Mutations in a minibinder against a DNA replication protein

The target was a DNA replication protein: MSNIIRKNYDRVQPSNDYMKYWRVIRYWAKAKYKIGTPDIDMLFFLYSEHIFNKTKFKEFEQCMSWDEPRFYRLLKQGYIHVWRKRQGNEATLYELSYKGKRLINTLYKKLSGEEIAESPSSNPLFRHDATYMDKVYRNMIIEMNRFIKQQRHLSQE

The starting binder was: QRRFYDRLRKVVRRAVERIQPTNPLAARMLLELYRKENDPRSLIKLYILMEHFLDPEEWRFVRRFFR

Predicted structure:
């Protein structure tokens, strides 16, 4: 009980609350980028670290149950890259690559109310060969986009 | 809105209390994130931490908040 949380009245209220669509956005992202939930979660936190070493990653690994094989897969896939190689006692430094930063920035845009494309060429959930579950999430994207358009119209008054 | 942040505060407080006994480092990370990040981007990171550290049974109150 020593760490009682107090309300911070200076906390910025979100202009739009799209966290209710996070499961929809995440499902789309996994399909489009062919990565898993732990990959996306790890990239959100590593994005905030900017330049980081393996010690920082190991703090997350200890807490978040993210592991070194996943880190190296993201490195191999080009979402993370070496910023500076190890030199003597100075550890290797990493950062998210342009590809990794672009992915996380895209997700932040969706969370802020940017529509998800409904075309099969840009969205695998709208392709002809979509699975049953893909089609369930396709319909959720359509509903989300309709809500976003409605809210944009109301805000232009 | 005031109601949104009152609810978020209660959710984060409950999560910290549940996590503290078994993983004080994670509870500290969650509390510090809540206190220090003052923009909408903190919501996704708060969600991720709570999703990861809460047992499935305990997770329901967080999921209900974000529905």
């Amino acid at each position: 009980m020593s760490n009682i949380i107090r309300k911070n009245y200076d906390r910025v209220q979100p202009s739009n609350d799209y966290m209710k669509y996070w499961r929809v956005i995440r499902y789309w992202a996994k399909a489009k980028y062919k990565i898993g939930t732990p990959d996306i979660d790890m990239l959100f936190f590593l994005y905030s670290e900017h330049i980081f070493n393996k010690t920082k990653f190991k703090e997350f690994e200890q807490c978040m149950s993210w592991d070194e094989p996943r880190f190296y897969r993201l490195l191999k896939q080009g979402y993370i890259h070496v910023w500076r190689k190890r030199q003597g006692n100075e550890a290797t430094l990493y950062e998210l690559s342009y590809k990794g930063k672009r992915l996380i920035n895209t997700l932040y845009k969706k969370l802020s109310g940017e529509e998800i494309a409904e075309s099969p060429s840009s969205n695998p959930l709208f392709r002809h060969d979509a699975t049953y579950m893909d089609k369930v999430y396709r319909n959720m994207i359509i509903e989300m986009n309709r809500f976003i358009k409605q809210q944009r119209h109301l805000s232009q008054e | 809105q005031r109601r949104f942040y009152d609810r978020l505060r209660k959710v984060v407080r409950r999560a910290v209390e549940r996590i503290q006994p078994t993983n004080p480092l994670a509870a500290r990370m969650l509390l510090e994130l809540y206190r220090k990040e003052n923009d909408p981007r903190s919501l996704i990171k708060l969600y991720i931490l709570m999703e990861h550290f809460l047992d499935p049974e305990e997770w329901r109150f967080v999921r209900r908040f974000f529905r």

All structures and effects on binding described here are computed estimates, untested by experiment.

1. The first mutant changed the binder's L to M at position 49, E to A at 51 and R to E at 67. In helix 3, L49 had touched target F45 and M64, and E51 had paired with target R26 despite the nearby acidic D41; terminal R67 had grazed target K20. Computed binding went down sharply against the starting design, our initial reference. No reliable complex emerged, though losing the salt bridge may have contributed.

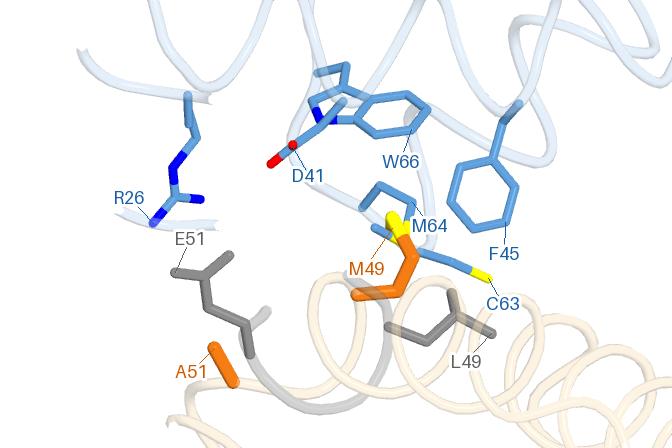
L49M and E51A overlaid on the reference pose near target R26, D41, F45 and M64, with old side chains gray, new ones orange and target residues blue. Each close-up shows one of several predicted models, with close polar atoms joined by dashes; some don't hold up in repeat predictions, and the text doesn't count them.

2. Next came P to L at position 40 and I to M at 48, both in helix 3. P40 had rested against target P14, and I48 against target D41, F44 and F45. This was a much poorer predicted binder. Its placement was too uncertain to explain why.

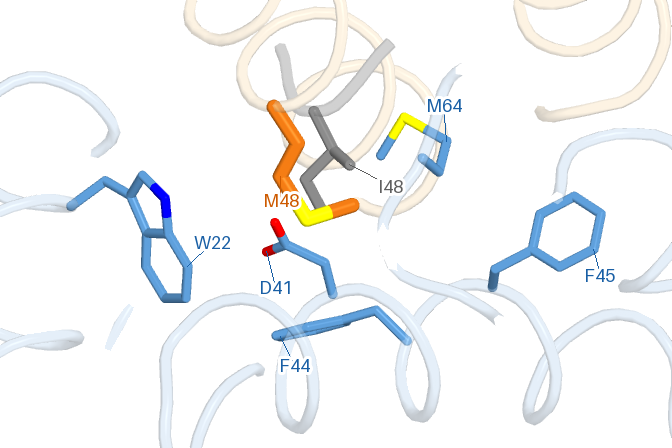
I48M near target W22, D41, F44 and F45.

3. P to L at position 40, the contact with target P14, was now paired with R to D at 67, beside target K20. The mutant outperformed in silico and became the reference. The binder repositioned, with L40 reaching target M19, Y108 and L111 and binder R35 pairing with target D17, while D67 found no lasting partner. Leucine plausibly suited that hydrophobic patch, although neither mutation was tested alone.

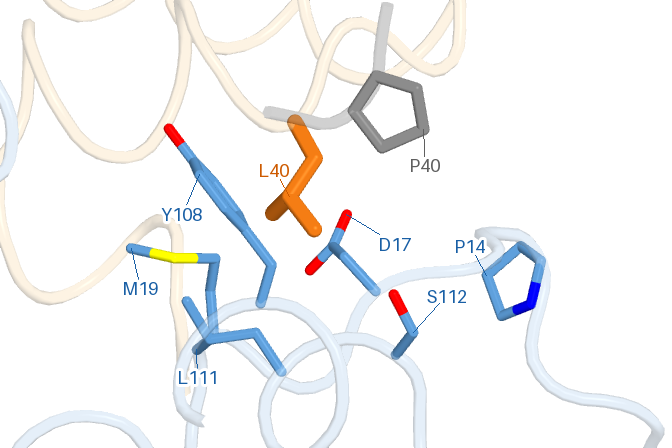
P40L near target P14, M19, Y108 and L111.

4. We turn to D to Q at position 39, a loop residue without a regular partner, and I to M at 48, against target D41, F44 and F45. The calculation strongly disfavored the pair. M48 kept those neighbors and Q39 gained none, but the binder moved and lost the R35 salt bridge. The local contacts did not explain so large a drop.

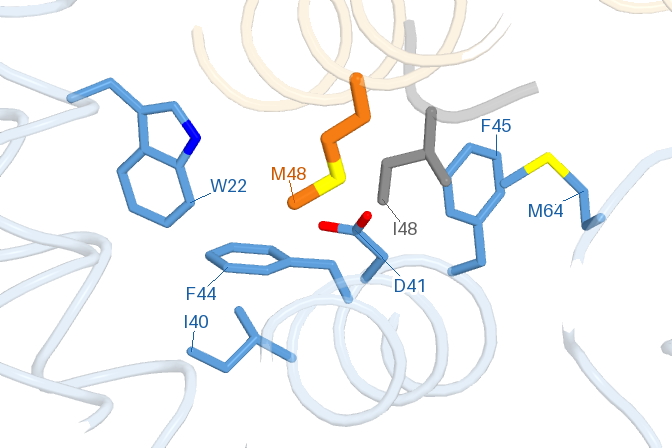
I48M beside target D41, F44, F45 and M64.

5. This mutant carried R to F at position 41, L to N at 43 and R to D at 63. In helix 3, R41 had touched target Y108, and L43 target D17 and M19; in helix 4, R63 had faced the like-charged target R23. Computed binding went down. F41 added target F44, Y47 and I104, and D63 paired with R23, but N43 hardly reached M19 and the R35 bridge broke. Those losses may have outweighed the gains.

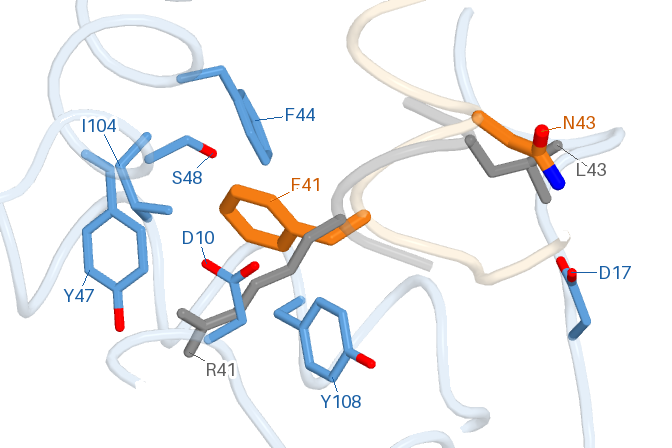
R41F and L43N near target D17, F44, Y47, I104 and Y108.

6. Here E went to S at position 37, a loop site lacking a stable contact, and I to M at 48, beside target D41, F44 and F45. The combination underperformed in silico. S37 hydrogen-bonded to target R11 and M48 reached target W22, but this apparently did not offset a rearrangement that cost R35 its partners.

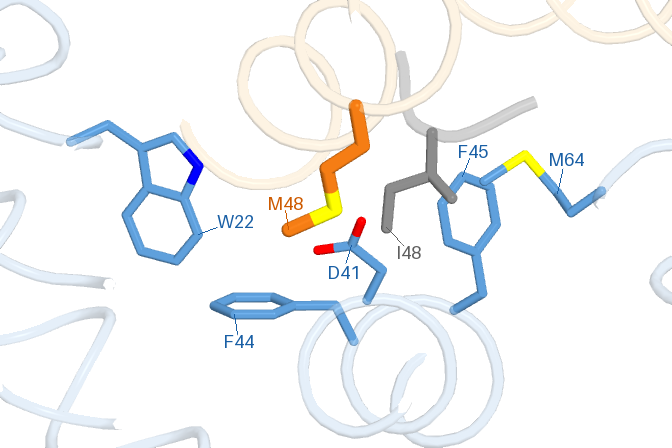
I48M among target W22, D41, F44 and F45.

7. Consider R to A at position 35, in helix 2, with Y to F at 47, in helix 3. R35 had engaged target S15 and D17, and Y47 target M19 and W22. These mutations were expected to hurt badly, and the model could not settle on a complex. The missing charge or the missing hydroxyl could have mattered.

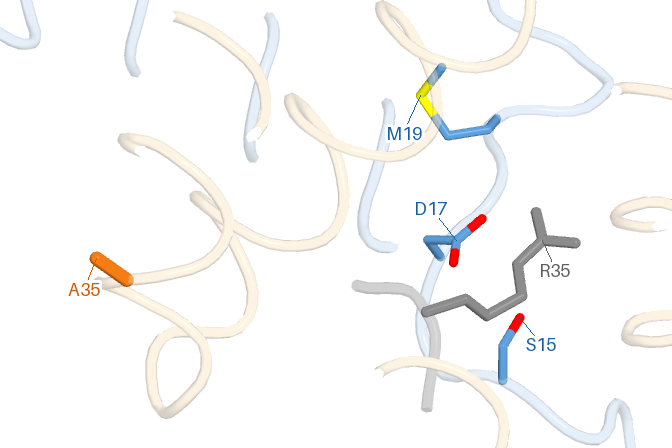
R35A overlaid on the reference pose near target S15, D17 and M19.

8. Y to F at position 47 returned, with L to F at 49 and F to I at 66. Y47 had touched target M19 and W22, L49 target F45, and F66, in helix 4, target M19. The result was a far poorer predicted binder, with no dependable placement. All remained hydrophobic, so shape or the tyrosine hydroxyl perhaps counted.

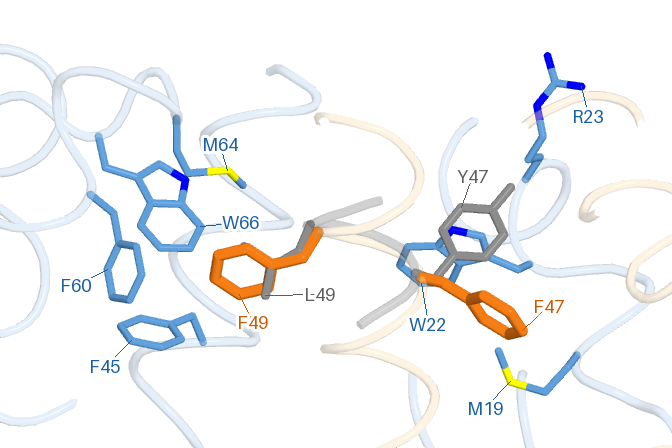
L49F and Y47F near target M19, W22, F45 and M64.

9. The following pair was K to N at position 45 and L to W at 49. Both original residues had leaned on target F45, and K45 had hydrogen-bonded to target S48. Computed binding fell steeply, leaving the binding mode unresolved. Asparagine may have been too short, or tryptophan too bulky.

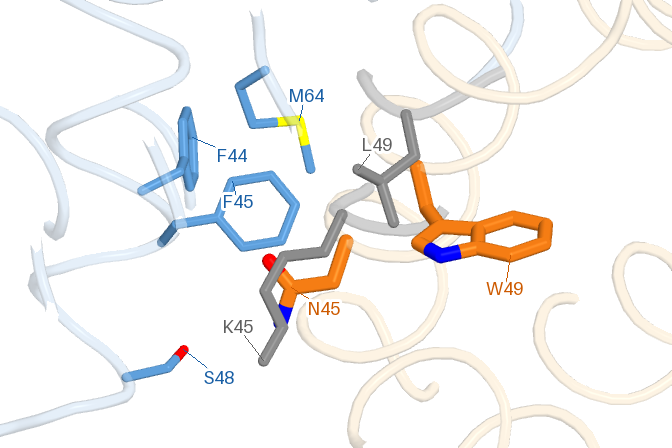
K45N and L49W near target F44, F45, S48 and M64.

10. Another mutant combined L to V at position 43, H to L at 52 and R to Q at 63. L43 had met target D17 and M19, H52 in helix 3 had met target M64 and S65, and R63 had sat near target R23. It was heavily disfavored by the calculation. No trustworthy structure resulted, but leucine could not have offered histidine's polar interactions.

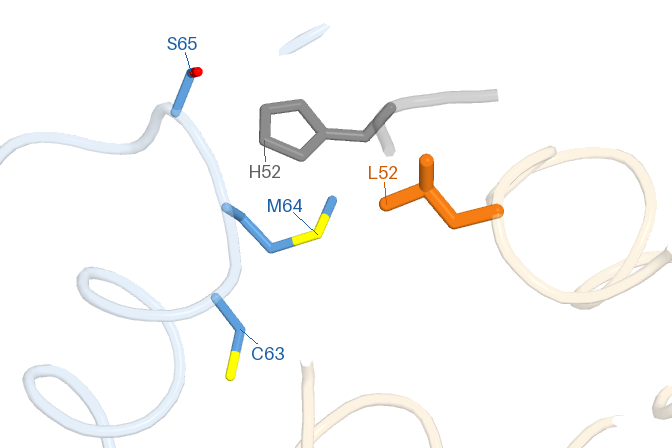
H52L overlaid on the reference pose beside target C63, M64 and S65.

11. Two helix 3 aromatics changed next, Y to E at position 47 and F to M at 53. They had touched target M19 and W22, and target C63, respectively. The mutant underperformed by a wide margin in silico. E47 kept only W22 and M53 merely brushed C63, suggesting a loss of nonpolar coverage.

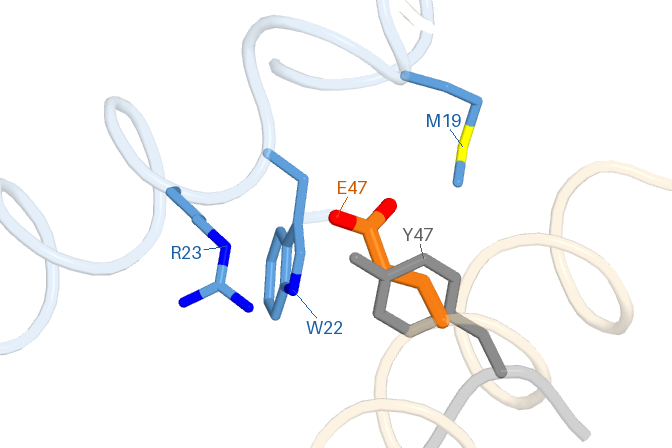
Y47E near target M19, W22 and R23.

12. Then came L to V at position 43, against target D17 and M19, and K to E at 45, against target F45 and S48. Computed binding dropped a long way. E45 retained lysine's partners, but V43 lost D17, binder L40 lost M19 and the R35 bridge opened. The shorter side chain or reversed charge may have unseated the helix.

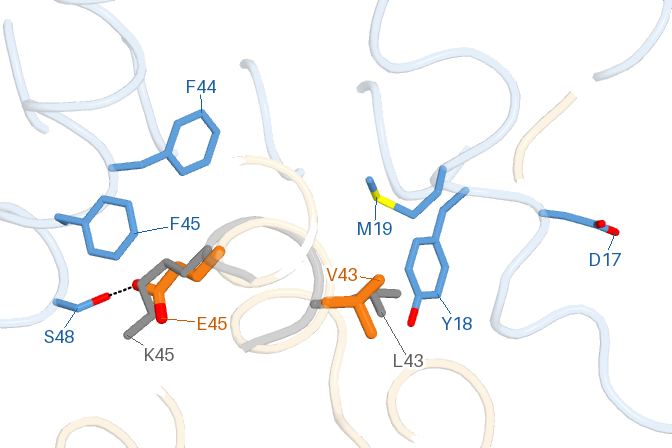
K45E and L43V near target D17, M19, F45 and S48.

13. E to S at position 37 and I to M at 48 were joined by F to R at 53. E37 had lacked a consistent partner, I48 had touched target D41, F44 and F45, and F53 target C63. This was a better predicted binder and became the reference. S37 bonded to target R11, M48 added target W22, and R53 hydrogen-bonded to the backbone of target Q62 and C63, while the R35 bridge disappeared. Only R53 distinguished it from mutant 6, so arginine made the difference in this setting, probably by satisfying carbonyls at a target helix end.

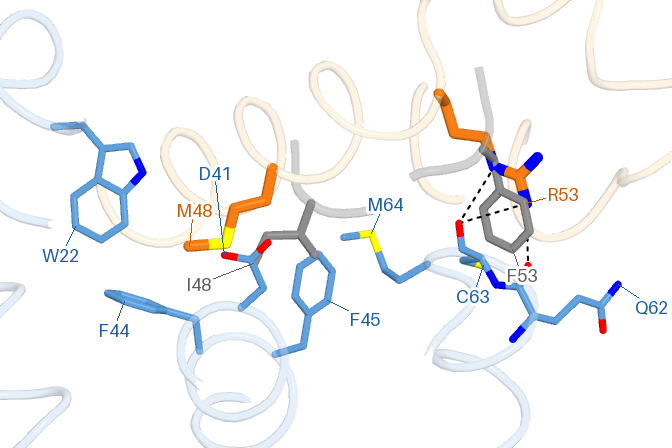
I48M and F53R near target W22, F44, F45, Q62 and C63.

14. We move to R to S at position 41 and H to V at 52. R41 had touched target Y108; H52 had lain against target M64, hydrogen-bonding to its backbone and to S65. The calculation disfavored this mutant strongly and found no convincing complex. Valine's side chain could not have made those bonds.

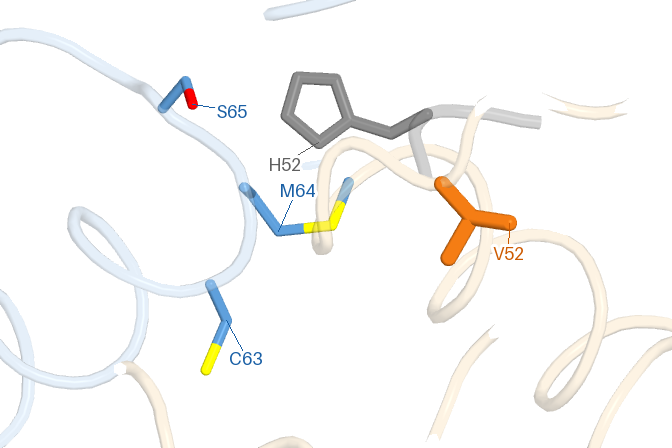
H52V overlaid on the reference pose near target C63, M64 and S65.

15. Q to S at position 1, the unengaged N-terminus, accompanied H to V at 52, the link to target M64 and S65. Again this was a much poorer predicted binder, without a secure orientation. Suspicion fell on the shared loss of histidine.

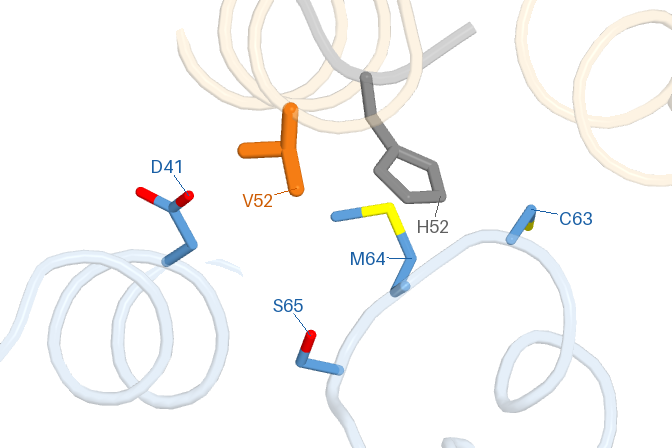
H52V near target D41, C63, M64 and S65.

16. D to Q at position 39, still without a regular partner, was combined with R to S at 41, beside target Y108. Computed binding stayed about level. Q39 remained unengaged and S41 still touched Y108, so arginine's length and charge seemed dispensable.

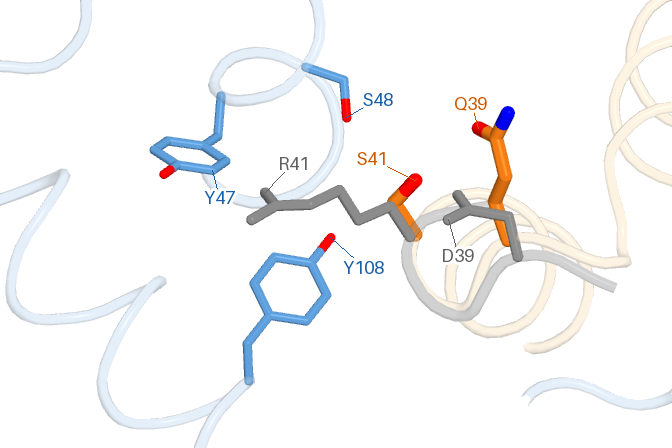
R41S and D39Q near target Y47, S48 and Y108.

17. This mutant had Q to S at position 1 and V to A at 16, in helix 1. Neither residue had held a lasting target contact. It performed much like the reference in silico. The replacements also stayed clear of the target, which probably explained the tolerance.

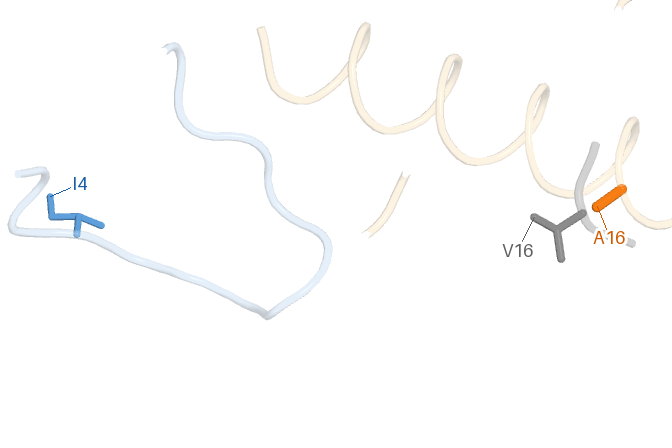
V16A with target I4.

18. K to E at position 10, a helix 1 site without a target partner, came with R to S at 41, against target Y108. The pair was expected to make little difference. S41 kept Y108, and the reversed charge at 10 engaged nothing, presumably lying outside the interface.

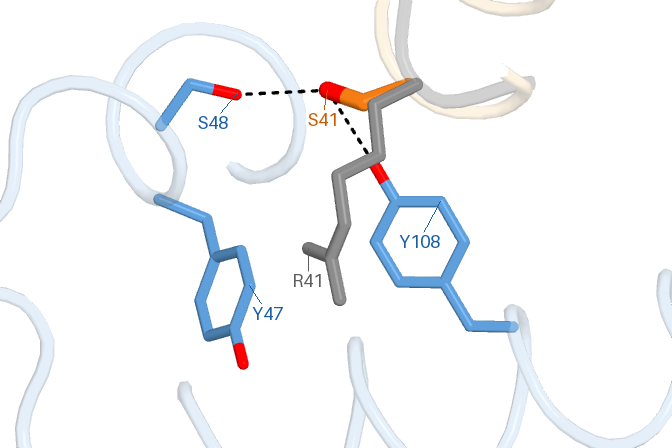
R41S beside target Y47, S48 and Y108.

19. D to Q at position 39 and R to S at 41 were combined with H to V at 52. D39 had been unengaged, R41 had touched target Y108, and H52 had bonded to target M64 and S65. Computed binding went down drastically, and no credible complex formed. Since mutant 16 differed only by keeping H52, the drop traced to that position, most likely to its lost hydrogen bonds.

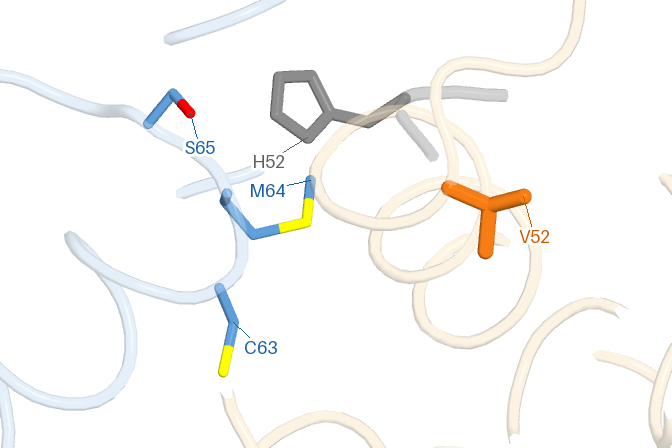
H52V overlaid on the reference pose next to target C63, M64 and S65.

The best design was mutant 13, a far better predicted binder than the start, with a confidently modeled interface. It carried S37, L40, M48, R53 and D67, the last now paired with target R23.

Its sequence was: QRRFYDRLRKVVRRAVERIQPTNPLAARMLLELYRKSNDLRSLIKLYMLMEHRLDPEEWRFVRRFFD

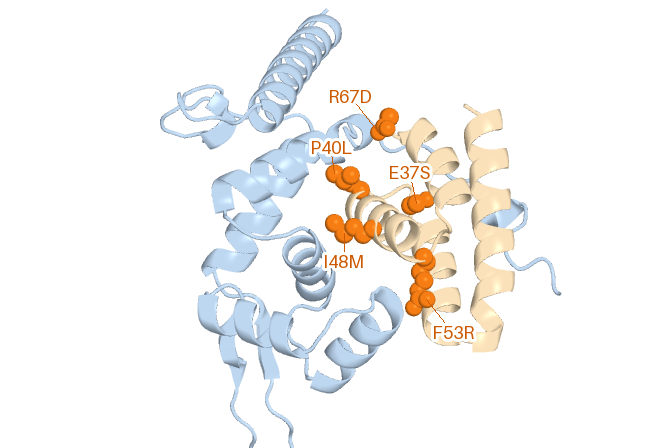
The final complex, with the target pale blue, the binder pale orange and side chains differing from the start as orange spheres.

What did this target want? The predictions favored a binder whose helix 3 presented hydrophobic side chains, L40, L43, I44, Y47 and M48, to the surface around target M19, W22, F44, F45, Y108 and L111. Methionine at 48 was favored only in company with R53. The clearest preferences were polar: histidine at 52 and arginine at 53, hydrogen-bonding along target Q62 to S65. Binder S37 and K45 added bonds to target R11 and S48, and E51 paired with target R26.

The predictions argued against replacing H52 with an aliphatic residue. They also disfavored mutants that shortened L43 or replaced K45, Y47 or L49, although those mutations always came with others. Positions 1, 10, 16, 39 and 41 tolerated small or polar replacements in the best design, with no predicted gain.